Client: What surface does this minibinder cover on its target, the catalytic subunit of bacterial dihydroorotate dehydrogenase B (NAD(+))?

Target: MGMAIDIRTWRPVLGNVVGGLSGPAIKPVALRMVWQVASAVKVPVVGMGGIMSAEDAIEFLLAGASAVSVGTANFVNPLAVVEIAEGIERYLGERGIENIADIVGMLKTE

Starting binder, 69 residues: PYVIRARVRVNGFIIEQTMPTTDKDEALRITDEILAAFRRRADGDGDDDDDAAEVTLSGGGRRRTVRVV

Modelled complex:
């Protein structure tokens, strides 16, 4: 069972990713795992799996990740790390968020 | 074999990318491309150690890290 997070509302996207996931669909499974682990532990959690964009990374941080690792699947774009960082910076600026730590784990489940 | 590791921080949040390759010339070219991008980013942001970025190139029995502030 997987998960997606709406980064505009900080709420889960309605509907489930169910069944056999393969290849590029690993993000919803990884995201759900991060959320479950971050809810259960007090140590920093690293999000990884299927991160292709700033929006992907923001989903992981809302789920509770303190860092993200962009896997080798993005080898074709060696600048992905810069583009994701800049996209996150834009997101924070557009929303008036001064400290990213304030939104880590802020997924609204109610 | 060579591994390029690039790391960038946003307010202490770490984004890291690891890129393995077997071709030395490709490893050097990718490292230079990433460093050039980091330098362009730093020129726009000024000197802020919290936003420091780095590239590590490992291979050939050596490890080298270049930091860009």
């Amino acid at each position: 069972m997987g998960m997606a997070i709406d980064i505009r509302t900080w709420r889960p996207v309605l509907g489930n990713v169910v069944g056999g996931l393969s290849g590029p669909a690993i993000k919803p499974v990884a995201l759900r795992m991060v959320w479950q682990v971050a809810s259960a532990v007090k140590v920093p959690v690293v999000g990884m799996g299927g991160i292709m964009s700033a929006e992907d990374a923001i989903e992981f941080l809302l789920a509770g990740a303190s860092a993200v690792s962009v896997g080798t699947a993005n080898f074709v774009n060696p600048l992905a790390v810069v583009e994701i960082a800049e996209g996150i910076e834009r997101y924070l600026g557009e929303r008036g968020i001064e400290n990213i730590a304030d939104i880590v784990g802020m997924l609204k489940t109610e | 074999p060579y591994v390029i590791r690039a790391r960038v921080r946003v307010n202490g949040f770490i984004i890291e990318q690891t890129m393995p390759t077997t071709d030395k010339d490709e490893a050097l070219r990718i490292t230079d491309e990433i460093l050039a991008a980091f330098r362009r980013r730093a020129d726009g942001d000024g000197d802020d150690d919290d936003d420091a970025a780095e590239v590590t190139l490992s291979g050939g029995g050596r490890r080298r890290t270049v930091r860009v502030v």

Consultant: It covers a strand edge and the neighboring helix. The binder's second strand pairs with target V68 and V70, while its first strand and first helix lie against the target stretch from P78 to E89. Residues we discuss above 60 are the target's, and lower ones the binder's. All structures and effects on binding here are computed, not measured.

Client: The first round is N11→Q + E33→L. Loop residue N11 touches target I100 and hydrogen-bonds to its backbone, while helix residue E33 grazes P78 and L79. Is this predicted to be the better binder?

Consultant: Yes, predicted better, so it becomes the best design so far. Q11 keeps the I100 contacts and adds a backbone hydrogen bond with E98, while L33 rests on L79. Binder P20 loses T72. Longer polar reach and a hydrophobic partner for L79 could each help.

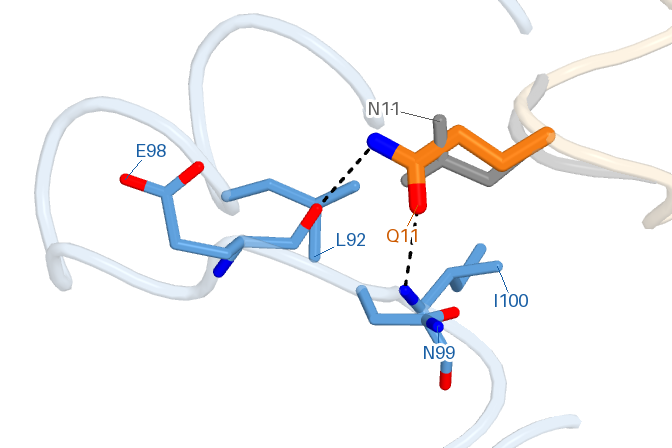
N11→Q beside target E98, N99 and I100, with the old side chain gray, the new one orange and target residues blue. In every panel, a dashed line is a polar contact in that particular model; the description keeps to bonds found in a majority of the models.

Client: Next is Q17→E + D45→L. Strand residue Q17 touches target V70 and T72 and hydrogen-bonds to the N77 and V81 backbone; loop residue D45 has no lasting contact. Where does this stand?

Consultant: Level with the best design so far in the prediction, so it is not kept. E17 lies against V70, P78 and V81 without the hydrogen bonds, and L45 finds no stable partner. Packing may compensate for the lost bonds.

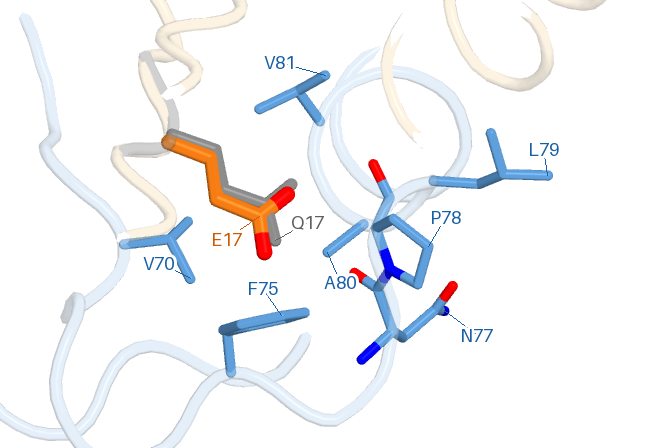
Q17→E near target V70, N77, P78 and V81.

Client: Q11 bonds to the target backbone at E98 and I100, and E16 pairs through its backbone with V68 and V70. Would Q11→F + E16→D strengthen the grip?

Consultant: No, the predicted grip weakens. F11 touches E98 and I100, but its ring cannot replace the amide's hydrogen bonds. D16 keeps the pairing, though aspartate generally suits strands poorly, and binder I15 loses I88. Either mutation could be responsible.

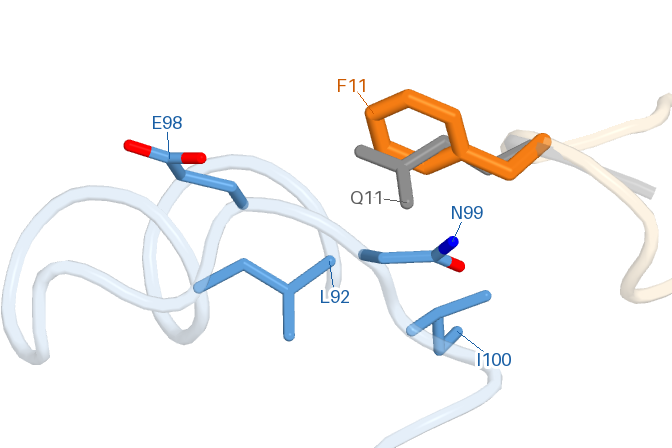
Q11→F beside target L92, E98 and I100.

Client: Take V8→T + T22→R. V8, in the first strand, sits against target V81 and A85, while loop residue T22 makes no regular contact. Is binding enhanced?

Consultant: No, predicted binding is essentially unaltered. T8 retains only V81, binder V10 picks up I88, and R22 stays off the target. Threonine's similarity in shape to valine probably makes it tolerable.

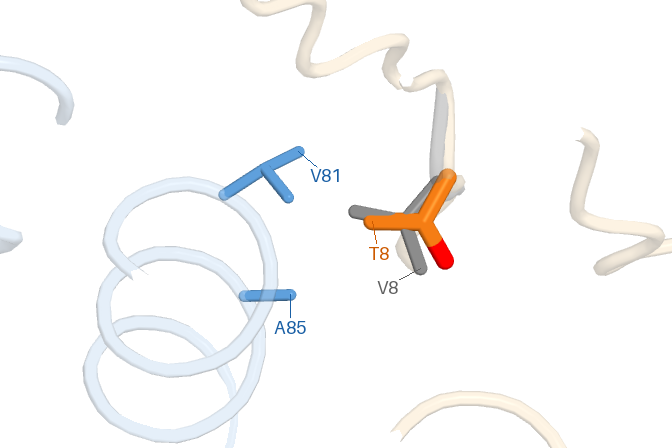
V8→T next to target V81 and A85.

Client: Helix residue F38 lies on target V81 and V82, and D45 still lacks a steady partner. Suppose I say F38→M + D45→L would impair recognition. True?

Consultant: Not true; predicted recognition improves, and this becomes the best design so far. M38 only brushes V82, and L45 brushes E89, but binder V8 and A37 gain V82 and R41 gains E86. Removing the ring may let the helix settle closer, and losing a negative charge near E89 may help. D45→L gave no gain alongside Q17→E, but neither mutation is tested alone.

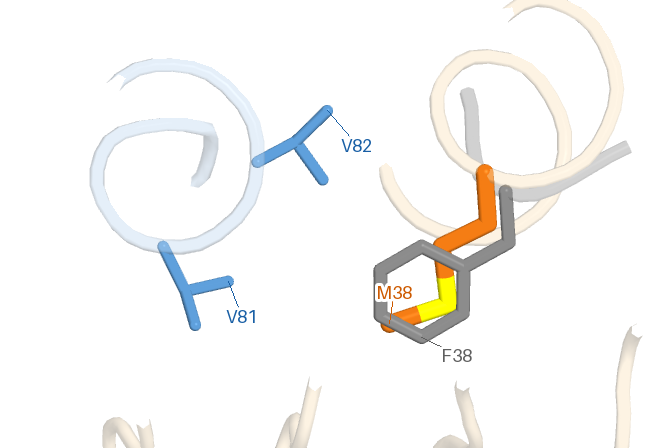
F38→M beside target V81 and V82.

Client: V8 now touches target V81, V82 and A85, while G44 in the helix has no consistent contact. Is V8→T + G44→R predicted to bind better?

Consultant: No, predicted comparable. T8 trades A85 for a hydrogen bond to the V81 backbone, and R44 forms a salt bridge with E89, while binder R41 loses E86. An exposed salt bridge may add little where R41 already pairs with E89.

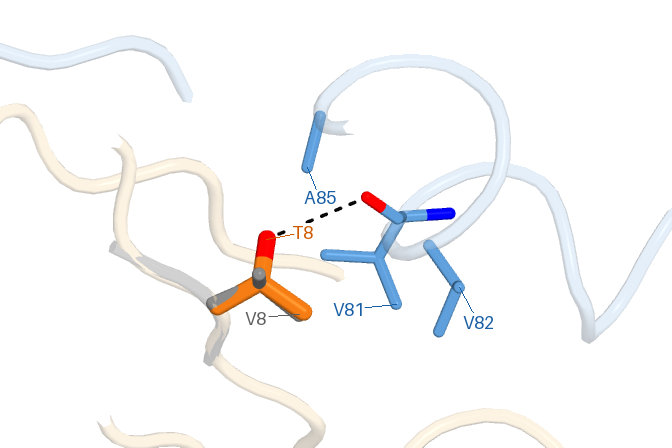
V8→T among target V81, V82 and A85.

Client: Q11 bonds to the target backbone at E98 and I100, and Q17 does so at N77 and V81. Where does Q11→Y + Q17→W stand?

Consultant: Behind the best design so far, by prediction. Y11 reaches L92 and keeps the E98 bond but loses the one to I100. W17 spreads from V70 to V81 without hydrogen bonds. Binder V8 loses V82 and M19 loses P78, suggesting that the bulky rings disturb nearby packing.

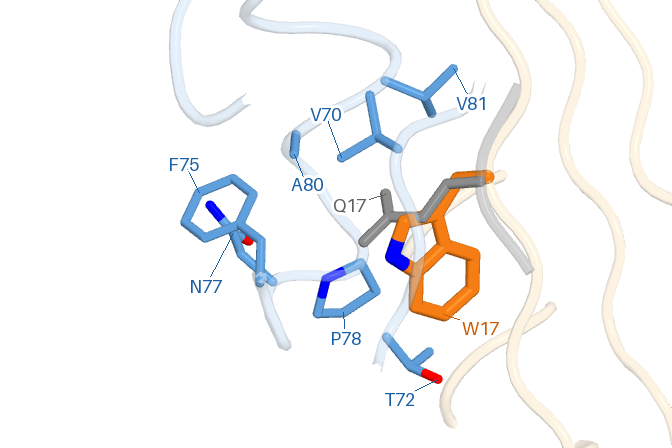
Q17→W among target V70, T72, N77, P78 and V81.

Client: Would Q17→E + I34→V strengthen the grip? Q17 touches target V70 besides making its backbone bonds, and helix residue I34 rests on P78.

Consultant: No, predicted binding stays roughly where it was. E17 contacts V70 and P78 without those bonds, and V34 still reaches P78. A smaller hydrophobic side chain seems enough there.

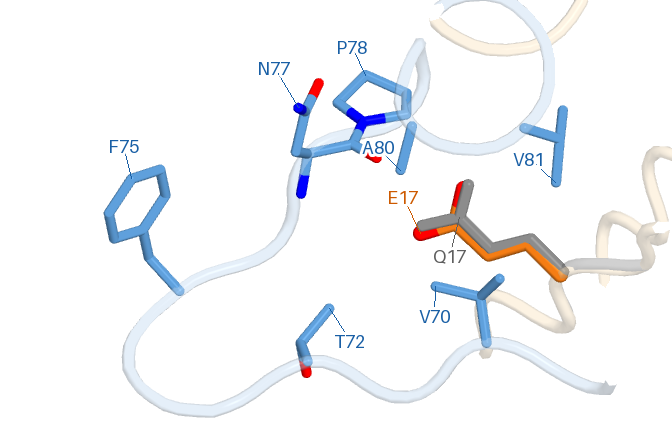
Q17→E near target V70, P78 and V81.

Client: In the second strand, I14 pairs with the backbone of target V68, and M19 touches P78. Is binding enhanced by I14→P + M19→I?

Consultant: No, it is computed to be essentially unaltered. P14 keeps the V68 bond and touches A67, while I19 still meets P78. Binder F13 gains A65 and V104, and I15 loses I88. Proline has no backbone NH, so the pairing presumably uses this position's carbonyl.

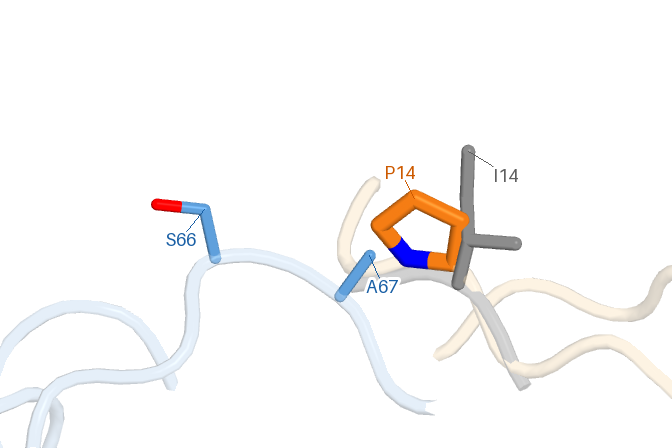
I14→P beside target S66 and A67.

Client: A6, in the first strand, just skims target V81, while Q17 touches V70 and bonds to N77 and V81. A6→Y + Q17→N would impair recognition: true?

Consultant: True, predicted recognition is impaired. Y6 contacts P78 and V81 and bonds to the P78 backbone, while N17 retains only V70. Other variants lose Q17's bonds without a penalty, so crowding by tyrosine is a plausible cause, though unproven.

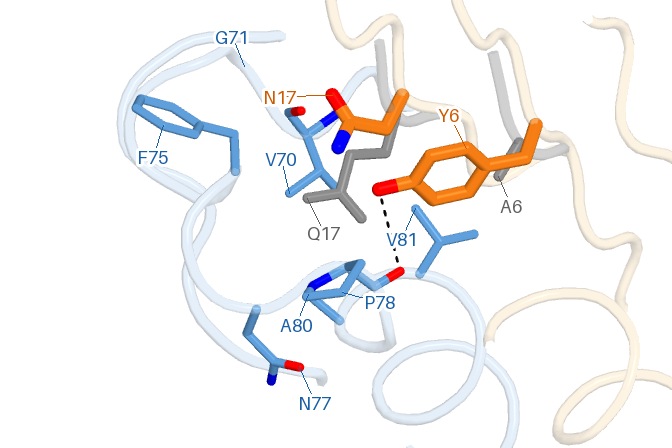
Q17→N + A6→Y near target V70, N77, P78 and V81.

Client: What about Q17→E + G44→R? Q17 has its V70 contact and backbone bonds, and G44 has no settled target partner. Is this predicted better?

Consultant: No, predicted comparable. E17 keeps only V70, and R44 forms salt bridges with E86 and E89. The new charge pairs may offset a loss, or neither mutation may matter much.

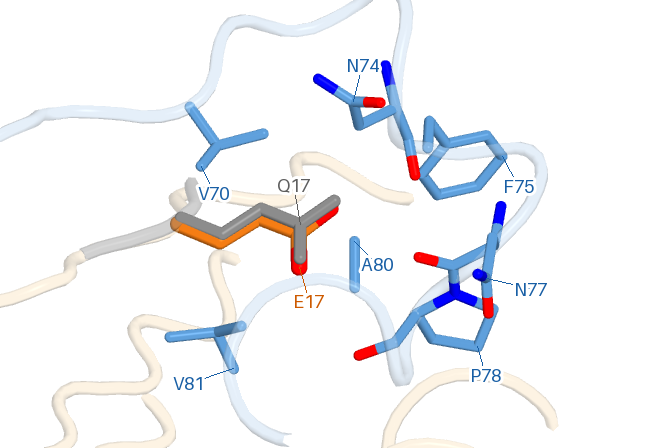
Q17→E near target V70, N77 and V81.

Client: Strand residue F13 nestles among target L61, S66, A67, V68, I88 and I100, while M38 grazes V82. Where does F13→L + M38→Y stand?

Consultant: It is predicted to fall behind. L13 gives up S66, V68 and I88. Y38 touches V82, but binder V8 loses that residue, I15 loses I88, and Q17 loses its V81 bond. Leucine probably underfills the pocket, and a ring at 38 may again hold the helix away.

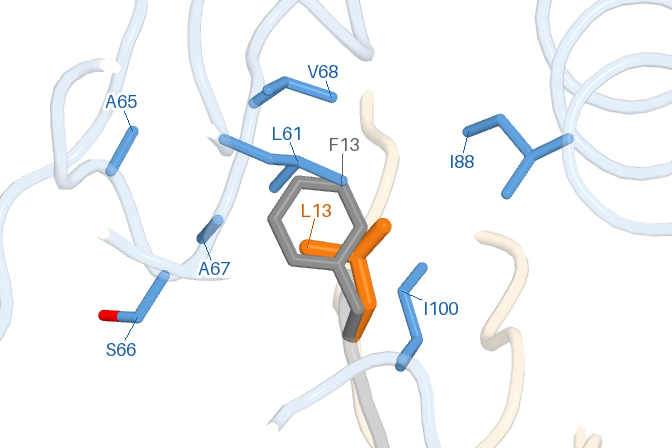
F13→L among target L61, S66, A67, V68, I88 and I100.

Client: A6 skims target V81, and helix residue R41 touches E86 and forms a salt bridge with E89. Would A6→G + R41→G strengthen the grip?

Consultant: No, the modelled grip weakens. G6 still skims V81, but G41 hardly reaches E86 and the salt bridge is gone. That loss may matter, and glycines may also loosen the binder's strand and helix.

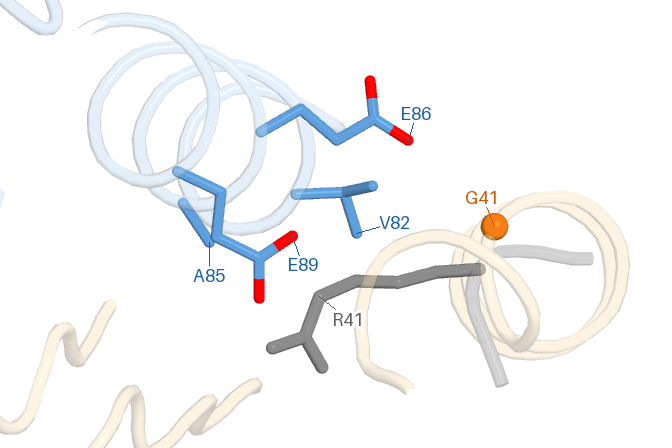
R41→G opposite target A85, E86 and E89.

Client: V8 rests on target V81, V82 and A85, and F13 occupies the pocket bounded by L61, V68 and I88. Is binding enhanced by V8→I + F13→Y?

Consultant: No, predicted binding is diminished. I8 keeps valine's partners, but Y13 retains only S66 and I100, and binder V10 loses E89. The likeliest explanation is that the hydrophobic pocket cannot accommodate tyrosine's hydroxyl.

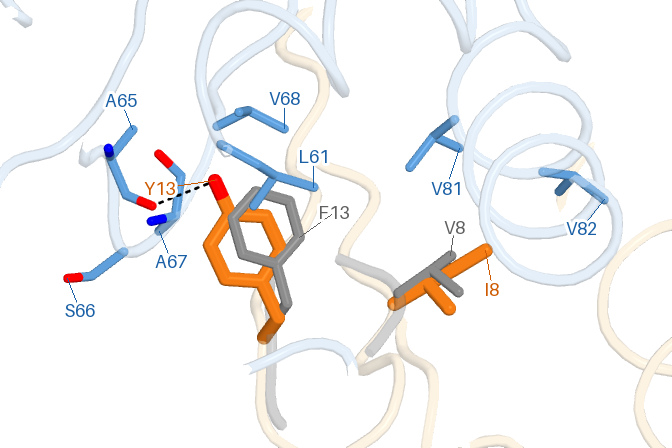
F13→Y + V8→I near target L61, S66, V68, V81 and V82.

Client: Strand residue R7 has no persistent contact, and V8 meets target V81, V82 and A85. Is it true that R7→V + V8→T would impair recognition?

Consultant: Not true; predicted recognition stays steady. V7 grazes V81, and T8 again swaps A85 for a bond to the V81 backbone. Binder E16 gains a hydrogen bond to S69. Valine's shape again seems to serve even with a hydroxyl in it.

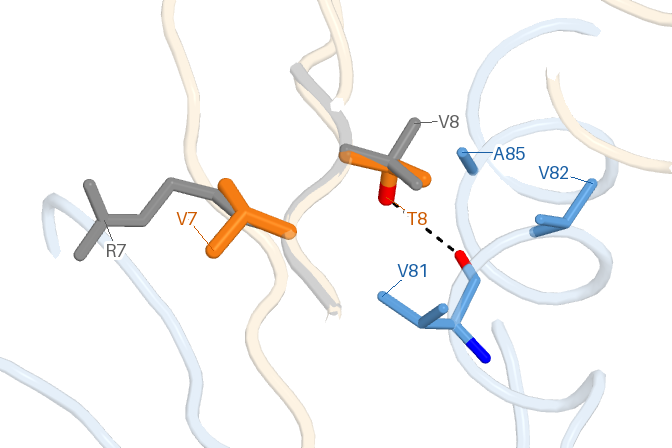
V8→T + R7→V beside target V81, V82 and A85.

Client: I14 pairs with target V68, and Q17 touches V70 and bonds to N77 and V81. Is I14→V + Q17→D predicted to be the better binder?

Consultant: No, predicted comparable. V14 keeps the pairing, which needs only its backbone. D17 touches V70 and hydrogen-bonds to T72 instead, while binder I34 loses P78. Position 17 appears to accept more than one polar arrangement.

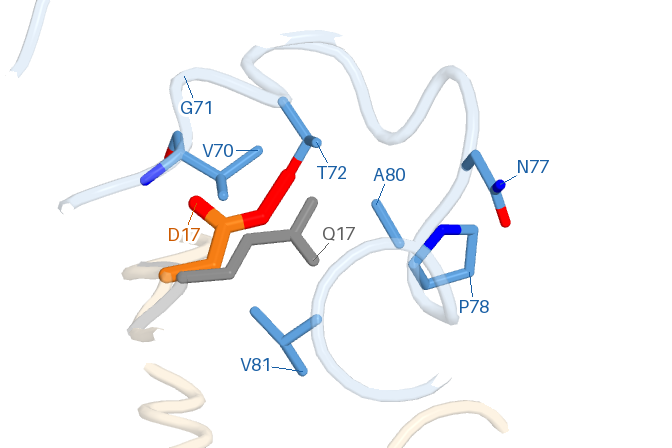
Q17→D near target V70, T72, N77 and V81.

Client: F13 sits in the target pocket by L61 and I88, and E16 pairs with V68 and V70. Where does F13→P + E16→S stand?

Consultant: Far behind in the prediction. The binder cannot be placed reliably, so there are no new contacts to describe. Proline would leave much of the pocket empty and could distort the strand, though serine may contribute too.

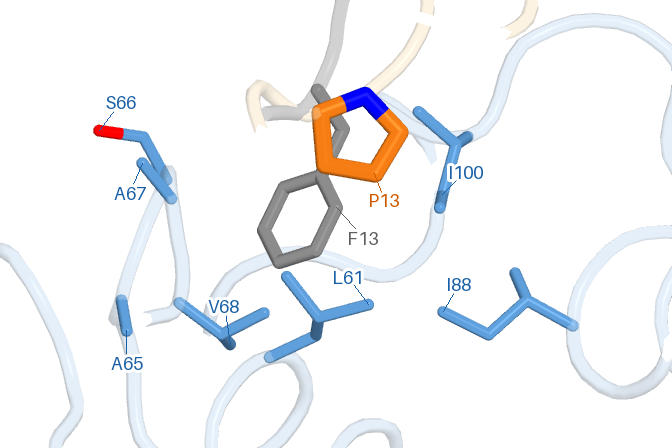
F13→P at the site of target L61, A67, V68, I88 and I100.

Client: Strand residue I15 lies among target V68, V81, I84, A85 and I88, next to E16's backbone pairing with V68 and V70. Would I15→R + E16→D strengthen the grip?

Consultant: No, the predicted grip is far weaker, with no trustworthy bound arrangement. Arginine would bury a charge among hydrophobic residues. E16→D also appeared in an earlier, smaller loss, so I15→R is the likelier cause of the collapse.

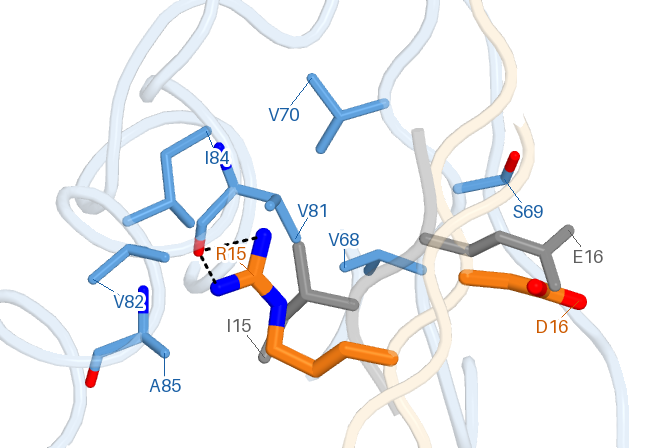
I15→R + E16→D near target V68, V70, V81, I84 and A85.

Client: Which design is best overall?

Consultant: The one from the fifth round, carrying N11→Q + E33→L + F38→M + D45→L. It is predicted to bind better than the start, with a confidently modelled interface.

Final binder: PYVIRARVRVQGFIIEQTMPTTDKDEALRITDLILAAMRRRADGLGDDDDDAAEVTLSGGGRRRTVRVV

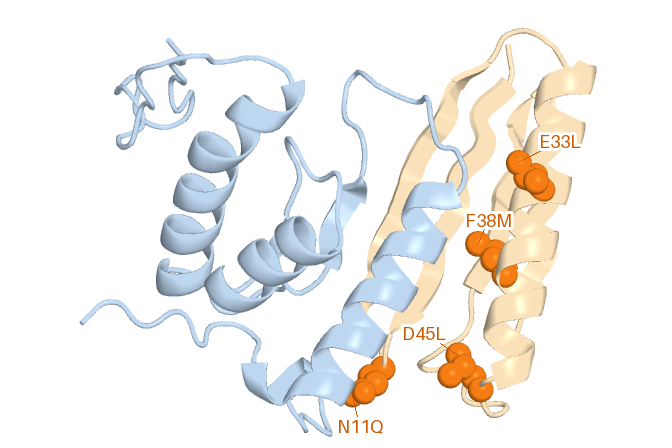
The whole final complex, with the target pale blue, the binder pale orange and side chains that differ from the start as orange spheres.

Client: What does this target want from a binder?

Consultant: The predictions favor a strand whose backbone at 14 and 16 pairs with target V68 and V70, anchored by phenylalanine at 13 in the L61 and I88 pocket and isoleucine at 15 between the target's strand and helix. Around that core, they favor glutamine at 11 for the E98 and I100 backbone, a valine-sized residue at 8, leucine at 33 against L79, and arginine at 41 facing E89. Methionine at 38 with leucine at 45 is preferred to the original pair. Position 14 is tolerant, 17 accepts glutamine or an acid, and extra arginine at 44 brings no evident gain.

Since mutations came in pairs, the warnings are inferences. The predictions argue most strongly against proline at 13 and a buried charge at 15. They also disfavor leucine or tyrosine at 13, aspartate at 16, glycines at 6 and 41, and aromatic rings at 6, 11, 17 and 38.